# Substitutions in a minibinder against a Streptomyces core-binding domain protein

The target is a core-binding (CB) domain-containing protein from Streptomyces.

Target sequence: MKATINGLAPHTSAEEGRLTLVDRYYFAWQEYRTQHGDEPTGQKLSAYLADKGLHSRSGKPVSPSTLRRYFLSFRLYTIWAEHRESSSTPALDAIAHDCAAHGITAQYNKPLTIHNISEHADDFERRWQATTQHHADPQRPHVDG

Starting binder sequence: RIEYILFRGRPVDLSLFAESNILRIAIVRATKDRLAVRVIHRNKNGKLMKATQRYILEPDGEWRFIEVFTLPYLPQ

Co-folded model of the target and the binder:
């Protein structure tokens, strides 16, 4: 059976897109938001990750401050990914407009620019592709039916 | 409660929202092998949320859930 493998790999082999630790933090963050209705604090996400057995590279629980550093990119990716689902070449000005509409800002509450968004584009495309290929992650919502 | 919808004769799993107050469901992208479904719902805090769920069509004809993107819903 390879129903989940049309360029999508359930395995974490070198021949397929790979989910990084940060990608897994992102999925936990998104699961938390979806289940609880609010974005987690760094402390809440750290506890949530520990509960799922996800640890830092050193094997310790991921520190809340480390997680908080990613929150902007996670919010931006959420907007970006929605646009990416609609187009293989998302319009960066539309993404920036949506970020502003959602109050997603850079440090010191500055608006995100097209340039800021474009700096993430390669990493976001990698995550998007890897996610599509790595469908069997038990951390995703899934109901047999 | 809504636990699924039908698309091209096959169930599309929406069980994540079975306990939610779902207000609207829309197909926002459909290709031969990909599907994105948007669910507007009110969460337990009373806040309007937009969740976009991605699926891929398996060779056996079943829609497999890939992931969800959740944002506050901003009515226009």
């Amino acid at each position: 059976m390879k129903a989940t493998i049309n360029g999508l790999a359930p395995h974490t082999s070198a021949e397929e897109g790979r989910l990084t630790l940060v990608d897994r933090y992102y999925f936990a963050w998104q699961e938390y938001r979806t289940q609880h209705g609010d974005e987690p604090t760094g402390q809440k996400l750290s506890a949530y990750l520990a509960d799922k057995g996800l640890h830092s590279r050193s094997g310790k629980p991921v520190s809340p401050s480390t997680l908080r550093r990613y929150f902007l990119s996670f919010r931006l990716y959420t907007i970006w990914a929605e646009h990416r689902e609609s187009s293989s070449t998302p319009a960066l000005d539309a993404i920036a407009h949506d970020c502003a509409a959602h109050g997603i800002t850079a440090q010191y509450n500055k608006p995100l620019t097209i340039h800021n968004i474009s700096e993430h584009a390669d990493d976001f495309e990698r995550r998007w592709q890897a996610t599509t290929q790595h469908h069997a992650d038990p951390q995703r919502p899934h109901v047999d039916g | 409660r809504i636990e699924y919808i039908l698309f091209r004769g096959r169930p599309v799993d929406l069980s994540l929202f079975a306990e939610s107050n779902i207000l609207r469901i829309a197909i926002v992208r459909a290709t031969k092998d990909r599907l994105a479904v948007r669910v507007i719902h009110r969460n337990k805090n009373g806040k309007l949320m937009k969740a976009t769920q991605r699926y891929i069509l398996e060779p056996d004809g079943e829609w497999r859930f890939i992931e969800v993107f959740t944002l506050p819903y901003l009515p226009q």

All structures and binding outcomes here come from computational predictions, not measurements.

## Design 1: threonine 52 to asparagine and phenylalanine 65 to isoleucine

The starting binder serves as the current lead. Its Thr52, on strand 5, grazes target Glu82, while Phe65, on strand 6, has no stable target contact. The calculation disfavors this pair of substitutions. Asn52 hydrogen-bonds to Glu82, but binder Ile66 loses its packing against target Thr131. Either substitution could be responsible.

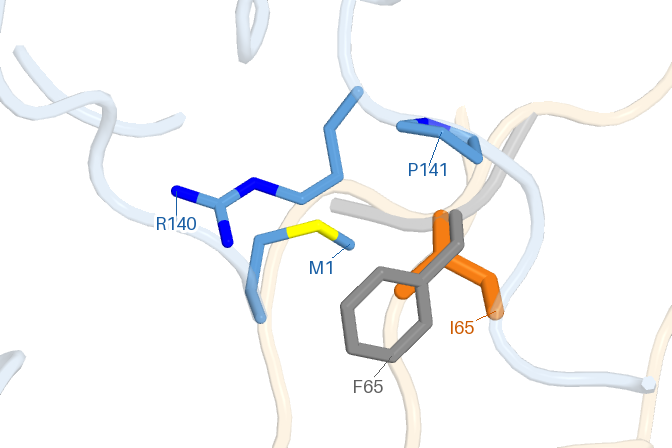
Phenylalanine 65 to isoleucine, with the old side chain gray, the new one orange, and target Met1, Arg140 and Pro141 blue. Each close-up shows one of several predicted models, with close polar atoms joined by dashes; a bond that most other predictions lack is treated as absent in the text.

## Design 2: lysine 44 to serine and isoleucine 56 to phenylalanine

Lys44, in a binder loop, rests against target His36; Ile56, on strand 5, has no regular partner on the target. Predicted affinity is essentially unchanged. Ser44 gives up the histidine contact while Phe56 reaches target Ala136, so a loss and a gain may cancel.

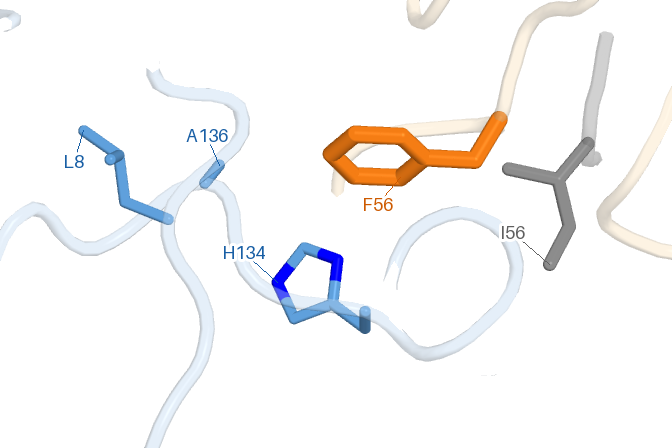
Isoleucine 56 to phenylalanine, with target Leu8, His134 and Ala136.

## Design 3: arginine 64 to glutamine

On strand 6, binder Arg64 lies against target His135. The model rates glutamine here about equally. Gln64 loses the contact, but the binder shifts and its Ile66 meets His135 instead, perhaps compensating.

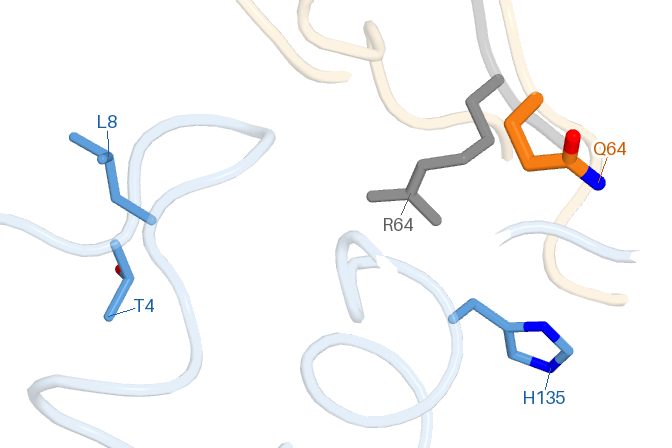
Arginine 64 to glutamine, with target Thr4, Leu8 and His135.

## Design 4: threonine 52 to asparagine

Binder Thr52, which only brushes target Glu82, now changes alone. Predicted affinity is much lower. Asn52 again hydrogen-bonds to Glu82, and the binder moves on the target. Asparagine suits a strand less well than beta-branched threonine, so the new bond may come at the expense of the sheet's fit.

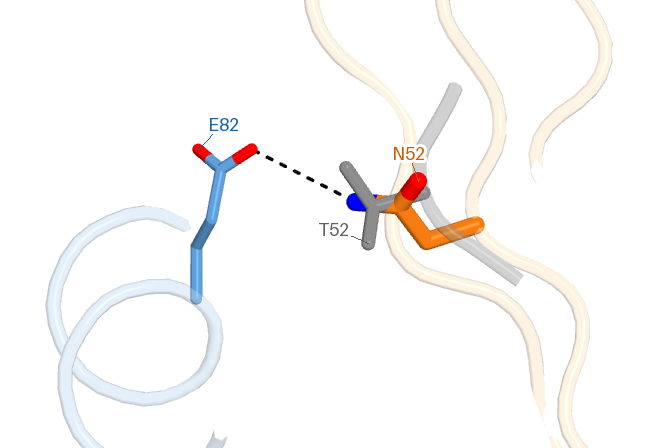
Threonine 52 to asparagine, beside target Glu82.

## Design 5: phenylalanine 69 to methionine

The ring of binder Phe69, on strand 6, sits against target Ala81. The calculation has no clear preference between the two residues. Met69 keeps that contact despite a shift in the binder's placement, suggesting that another large nonpolar side chain can serve.

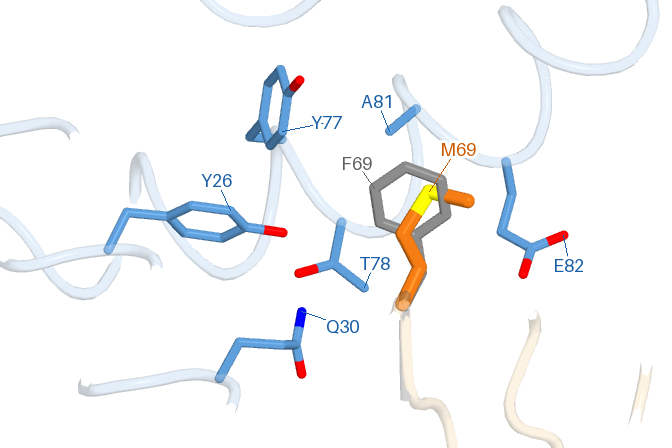
Phenylalanine 69 to methionine, among target residues including Tyr77, Thr78 and Ala81.

## Design 6: isoleucine 66 to lysine and leucine 71 to tyrosine

Both positions lie on binder strand 6, where Ile66 touches target Thr131 and Leu71 nestles among target Thr78, Ile79 and His102. By the model, this design is far less likely to bind. No reliable arrangement of the complex emerges, so there are no new contacts to interpret. A charge at one packing site or a bulky ring at the other could be disruptive.

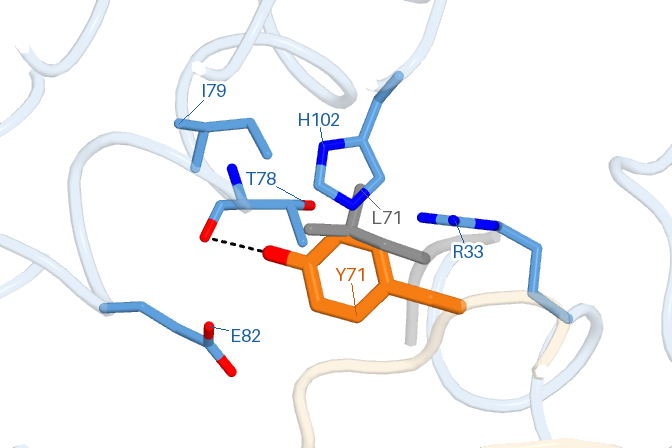
Leucine 71 to tyrosine, with target residues including Thr78, Ile79 and His102.

## Design 7: alanine 36 to histidine and phenylalanine 65 to tyrosine

Binder Ala36, on strand 4, packs against target Glu85, whereas Phe65 has no consistent target contact. Predicted affinity falls. His36 hydrogen-bonds to Glu85 and Tyr65 reaches target Thr4, but the binder shifts, losing its Arg29 packing with Glu85 and its Arg54 bond to target Thr132. The new contacts may be worth less than those displaced.

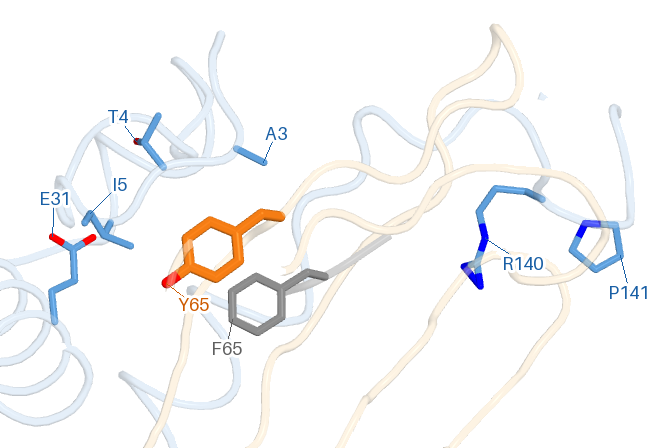
Phenylalanine 65 to tyrosine, with target residues including Thr4, Glu31 and Arg140.

## Design 8: arginine 34 to threonine and glutamate 58 to lysine

Binder Arg34, on strand 4, leans on target Thr132, and Glu58, on strand 5, makes no lasting target contact. The calculation favors the pair, and this design becomes the current lead.

Thr34 leaves the target alone, while Lys58 hydrogen-bonds to the backbone of target Ala136. Binder Ile66 gains packing and a backbone hydrogen bond with target His135, and binder Phe69 meets target Trp128. Lysine can donate a hydrogen bond to a backbone carbonyl, which glutamate cannot. That may explain the gain, although neither substitution is tested alone.

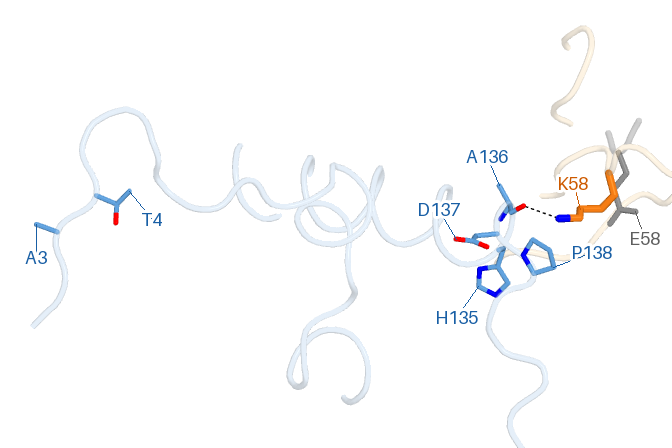
Glutamate 58 to lysine, with target residues including His135, Ala136 and Asp137.

## Design 9: isoleucine 66 to serine

In the current lead, Ile66 packs against target Thr131 and His135. With serine, predicted affinity drops sharply. Ser66 hydrogen-bonds to the Thr131 backbone, but both packing contacts and the bond to His135 disappear as the binder shifts. A small hydroxyl apparently cannot replace the nonpolar surface of isoleucine.

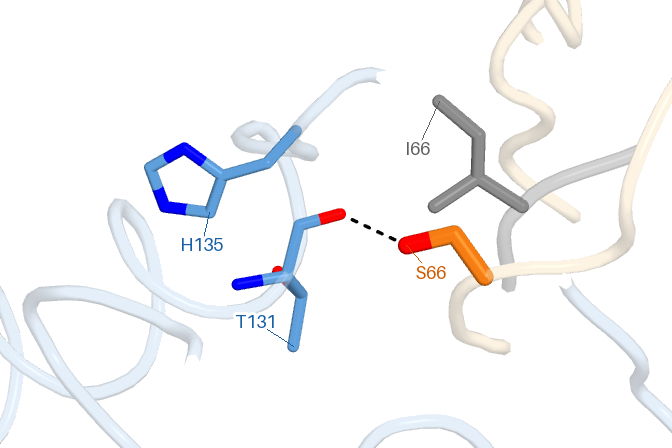
Isoleucine 66 to serine, with target Thr131 and His135.

## Design 10: asparagine 43 to alanine

Asn43, on strand 4, only skims target Gly37 in the current lead. The alanine variant is more likely to bind, by the model, and becomes the current lead, retaining Thr34 and Lys58.

Ala43 packs against target His36, and binder Lys44 forms a backbone-to-backbone hydrogen bond with target Gln35. Binder Leu16 and Phe17 also reach target Gln35 and Thr34, respectively. Removing the amide probably lets these surfaces settle together, outweighing losses that include the salt bridge from binder Arg54 to target Glu85.

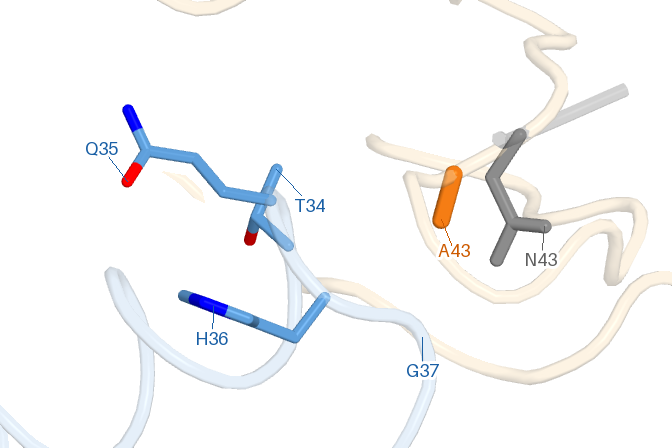
Asparagine 43 to alanine, with target Thr34, Gln35, His36 and Gly37.

## Design 11: asparagine 21 to arginine

Binder Asn21, on strand 3, makes no persistent contact with the target. Predicted affinity stays about level. Arg21 finds no partner either, presumably because it sits too far from the interface.

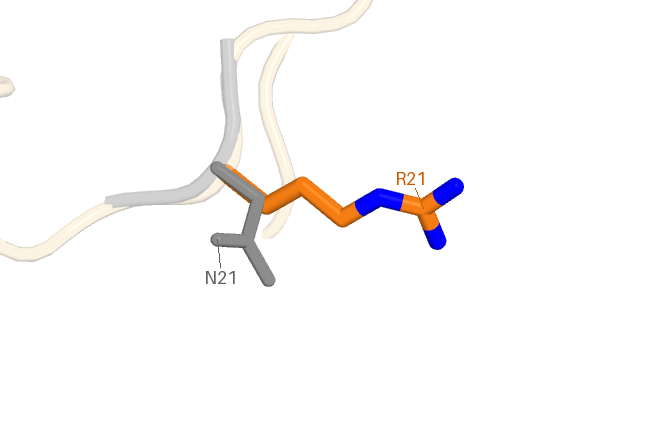
Asparagine 21 to arginine, with no target residue near enough to draw.

## Design 12: alanine 36 to serine and asparagine 45 to phenylalanine

Binder Ala36 touches target Glu85. Asn45, in a binder loop, packs against target His36 and Gly37 and hydrogen-bonds to target Asp38 and the His36 backbone. This pair is disfavored by the calculation. Ser36 adds a hydrogen bond to Glu85, but Phe45 scarcely reaches His36. Losing the loop's polar network is a plausible cause, though serine may contribute.

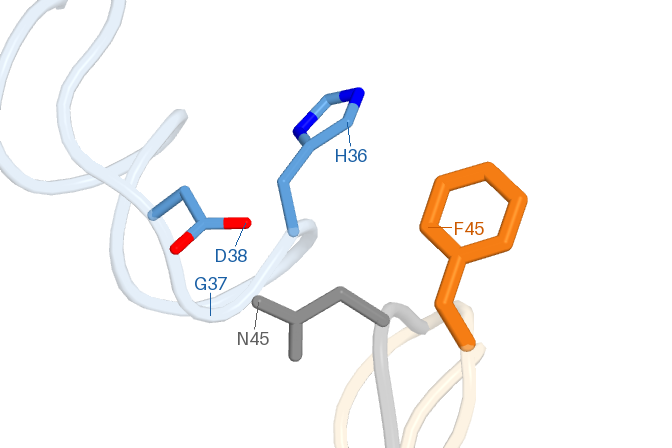
Asparagine 45 to phenylalanine, with target His36, Gly37 and Asp38.

## Design 13: alanine 43 to threonine and lysine 58 to arginine

Binder Ala43 rests on target His36, and binder Lys58 bonds to the backbone of target Ala136. The model sees little difference. Arg58 preserves that bond and adds packing with target Pro138. Thr43 contacts target Gln35 and His36 while binder Lys44 loses its hold on both, apparently an even trade.

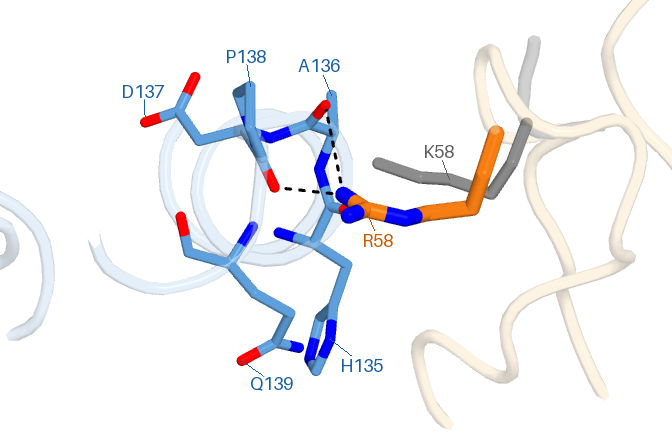
Lysine 58 to arginine, with target residues including Ala136, Asp137 and Pro138.

## Design 14: asparagine 45 to serine and isoleucine 66 to leucine

Binder Asn45 engages target His36, Gly37 and Asp38, while binder Ile66 covers target Thr131 and His135. Predicted affinity holds roughly steady. Ser45 keeps the backbone bonds with His36 but loses Asp38, and Leu66 packs against target Thr132 and His135. Each replacement seems to preserve what matters most at its site.

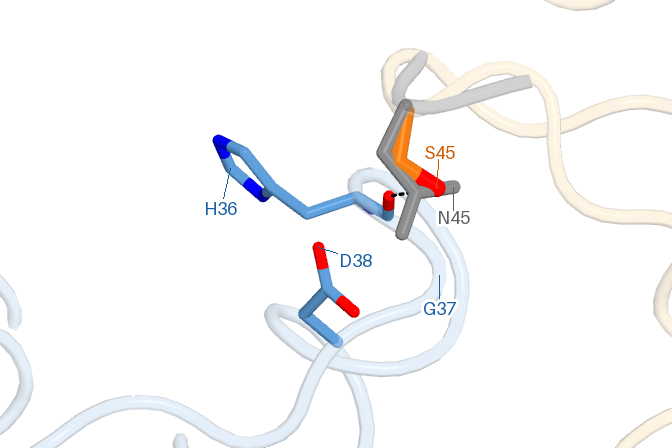
Asparagine 45 to serine, with target His36, Gly37 and Asp38.

## Design 15: alanine 43 to glutamine and arginine 54 to phenylalanine

Binder Ala43 touches target His36. On strand 5, binder Arg54 lies against target Trp128 and hydrogen-bonds to target Thr132. The calculation strongly disfavors the combination. Gln43 bonds to the backbone of target Thr34 and Gln35, while Phe54 meets target His134 and His135. The binder shifts and loses packing against target Glu85, suggesting a disturbance well beyond the two substituted sites.

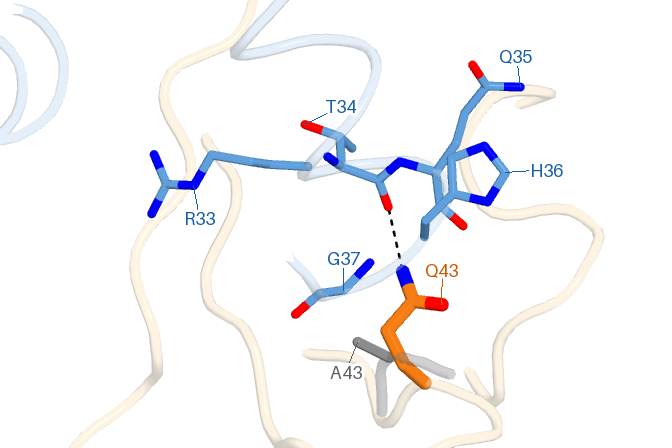
Alanine 43 to glutamine near target Thr34, Gln35 and His36, with the old binder overlaid on the new pose.

## Design 16: isoleucine 66 to phenylalanine

Besides packing against target Thr131 and His135, binder Ile66 bonds to His135 through its backbone. Phenylalanine makes binding less likely, by the model. The ring keeps both packing partners, but the backbone bond is lost, as is the bond from binder Lys58 to target Ala136. Its bulk may hold the chains apart locally.

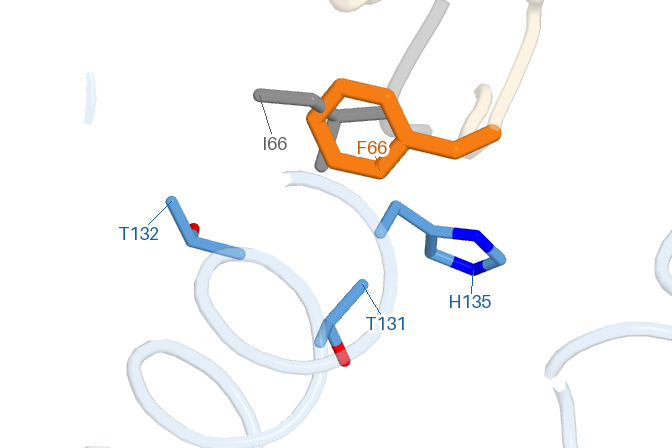
Isoleucine 66 to phenylalanine, with target Thr131, Thr132 and His135.

## Design 17: arginine 38 to histidine

Binder Arg38, on strand 4, forms a salt bridge with target Glu82. Predicted affinity hardly moves. His38 makes no stable target contact, so the bridge appears dispensable, perhaps because binder Lys50 also pairs with Glu82.

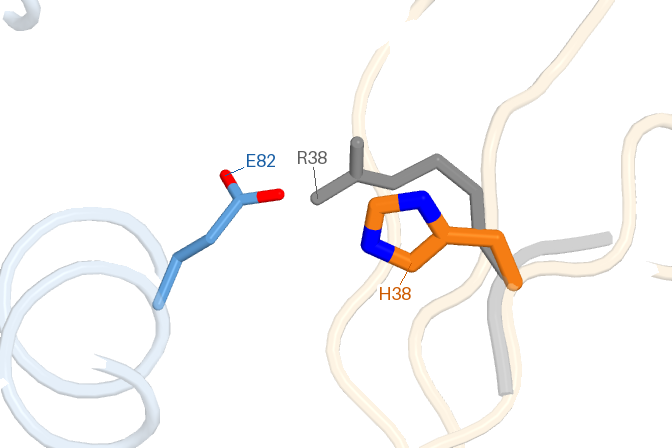
Arginine 38 to histidine, beside target Glu82.

## Design 18: arginine 54 to phenylalanine

Binder Arg54, the partner of target Trp128 and Thr132, now changes alone. Predicted affinity is far lower. Phe54 again meets target His134 and His135, and the shifted binder loses contacts with target Glu85 and Ala136. This substitution is thus sufficient for a large loss like that in design 15, probably because phenylalanine lacks arginine's reach and hydrogen-bond donors.

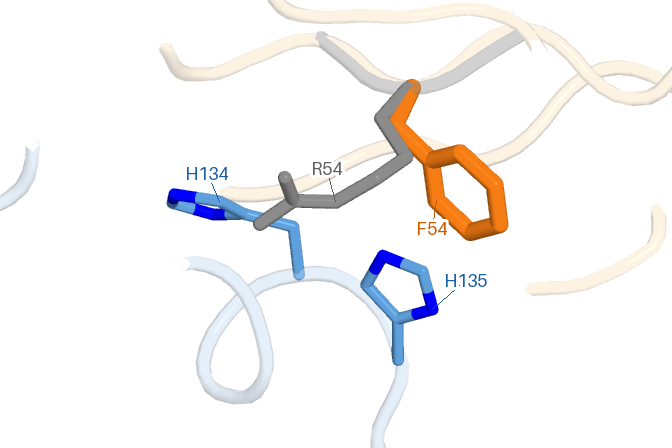
Arginine 54 to phenylalanine near target His134 and His135, with the old binder overlaid on the new pose.

## Design 19: valine 68 to glutamate

On strand 6, binder Val68 makes only glancing contact with target Tyr26, Gln30 and Thr34. Glutamate is heavily disfavored by the calculation. Glu68 packs against and hydrogen-bonds to target Thr34, but binder Leu16 and Phe17 lose their packing on that helix. A longer, charged side chain may crowd these nonpolar neighbors and be costly to bury.

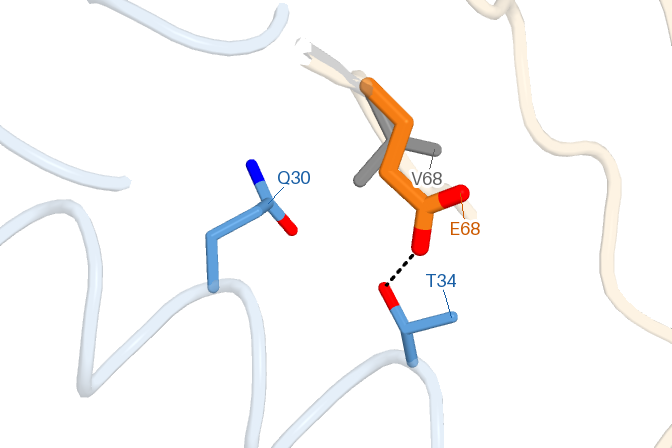
Valine 68 to glutamate, with target Gln30 and Thr34.

## The final design: arginine 34 to threonine, asparagine 43 to alanine and glutamate 58 to lysine

Design 10 is the best overall. Its predicted affinity is much higher than that of the starting binder, and its interface is modelled with confidence.

Final binder sequence: RIEYILFRGRPVDLSLFAESNILRIAIVRATKDTLAVRVIHRAKNGKLMKATQRYILKPDGEWRFIEVFTLPYLPQ

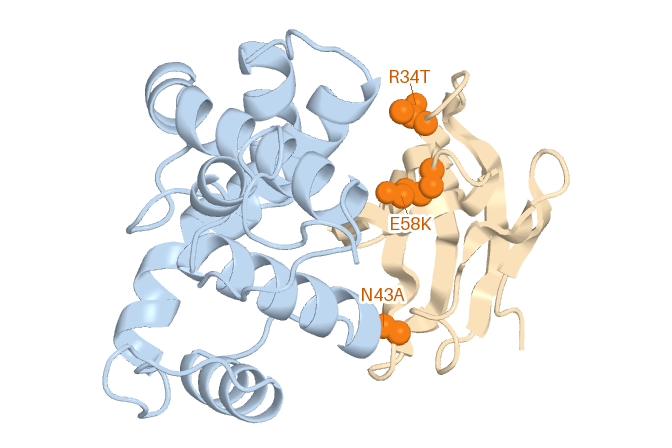
The final complex, with the target pale blue, the binder pale orange and side chains that differ from the start as orange spheres.

## What this target wants from a binder

The predictions favor nonpolar packing along binder strand 6. Position 66, facing target Thr131 and His135, suits a medium aliphatic side chain: isoleucine, or apparently leucine, rather than serine or phenylalanine. Position 69 accepts phenylalanine or methionine against target Ala81. Leu71 fits among target Thr78, Ile79 and His102, although its own contribution is not isolated.

On the neighboring strands, the model favors arginine at 54, against target Trp128 and Thr132, and threonine at 52, beside target Glu82. In designs carrying binder Thr34, either lysine or arginine at 58 reaches the backbone of target Ala136. Near target His36, the preferred designs have compact residues: alanine or perhaps threonine at 43, and asparagine or serine at 45.

The calculations argue against phenylalanine at 54, asparagine at 52 and glutamate at 68. Paired substitutions also suggest caution about replacing binder Ala36 or placing a ring at 45. Several disfavored designs gain a hydrogen bond while disturbing the surrounding fit, so the predictions favor preserving that fit over adding one more bond.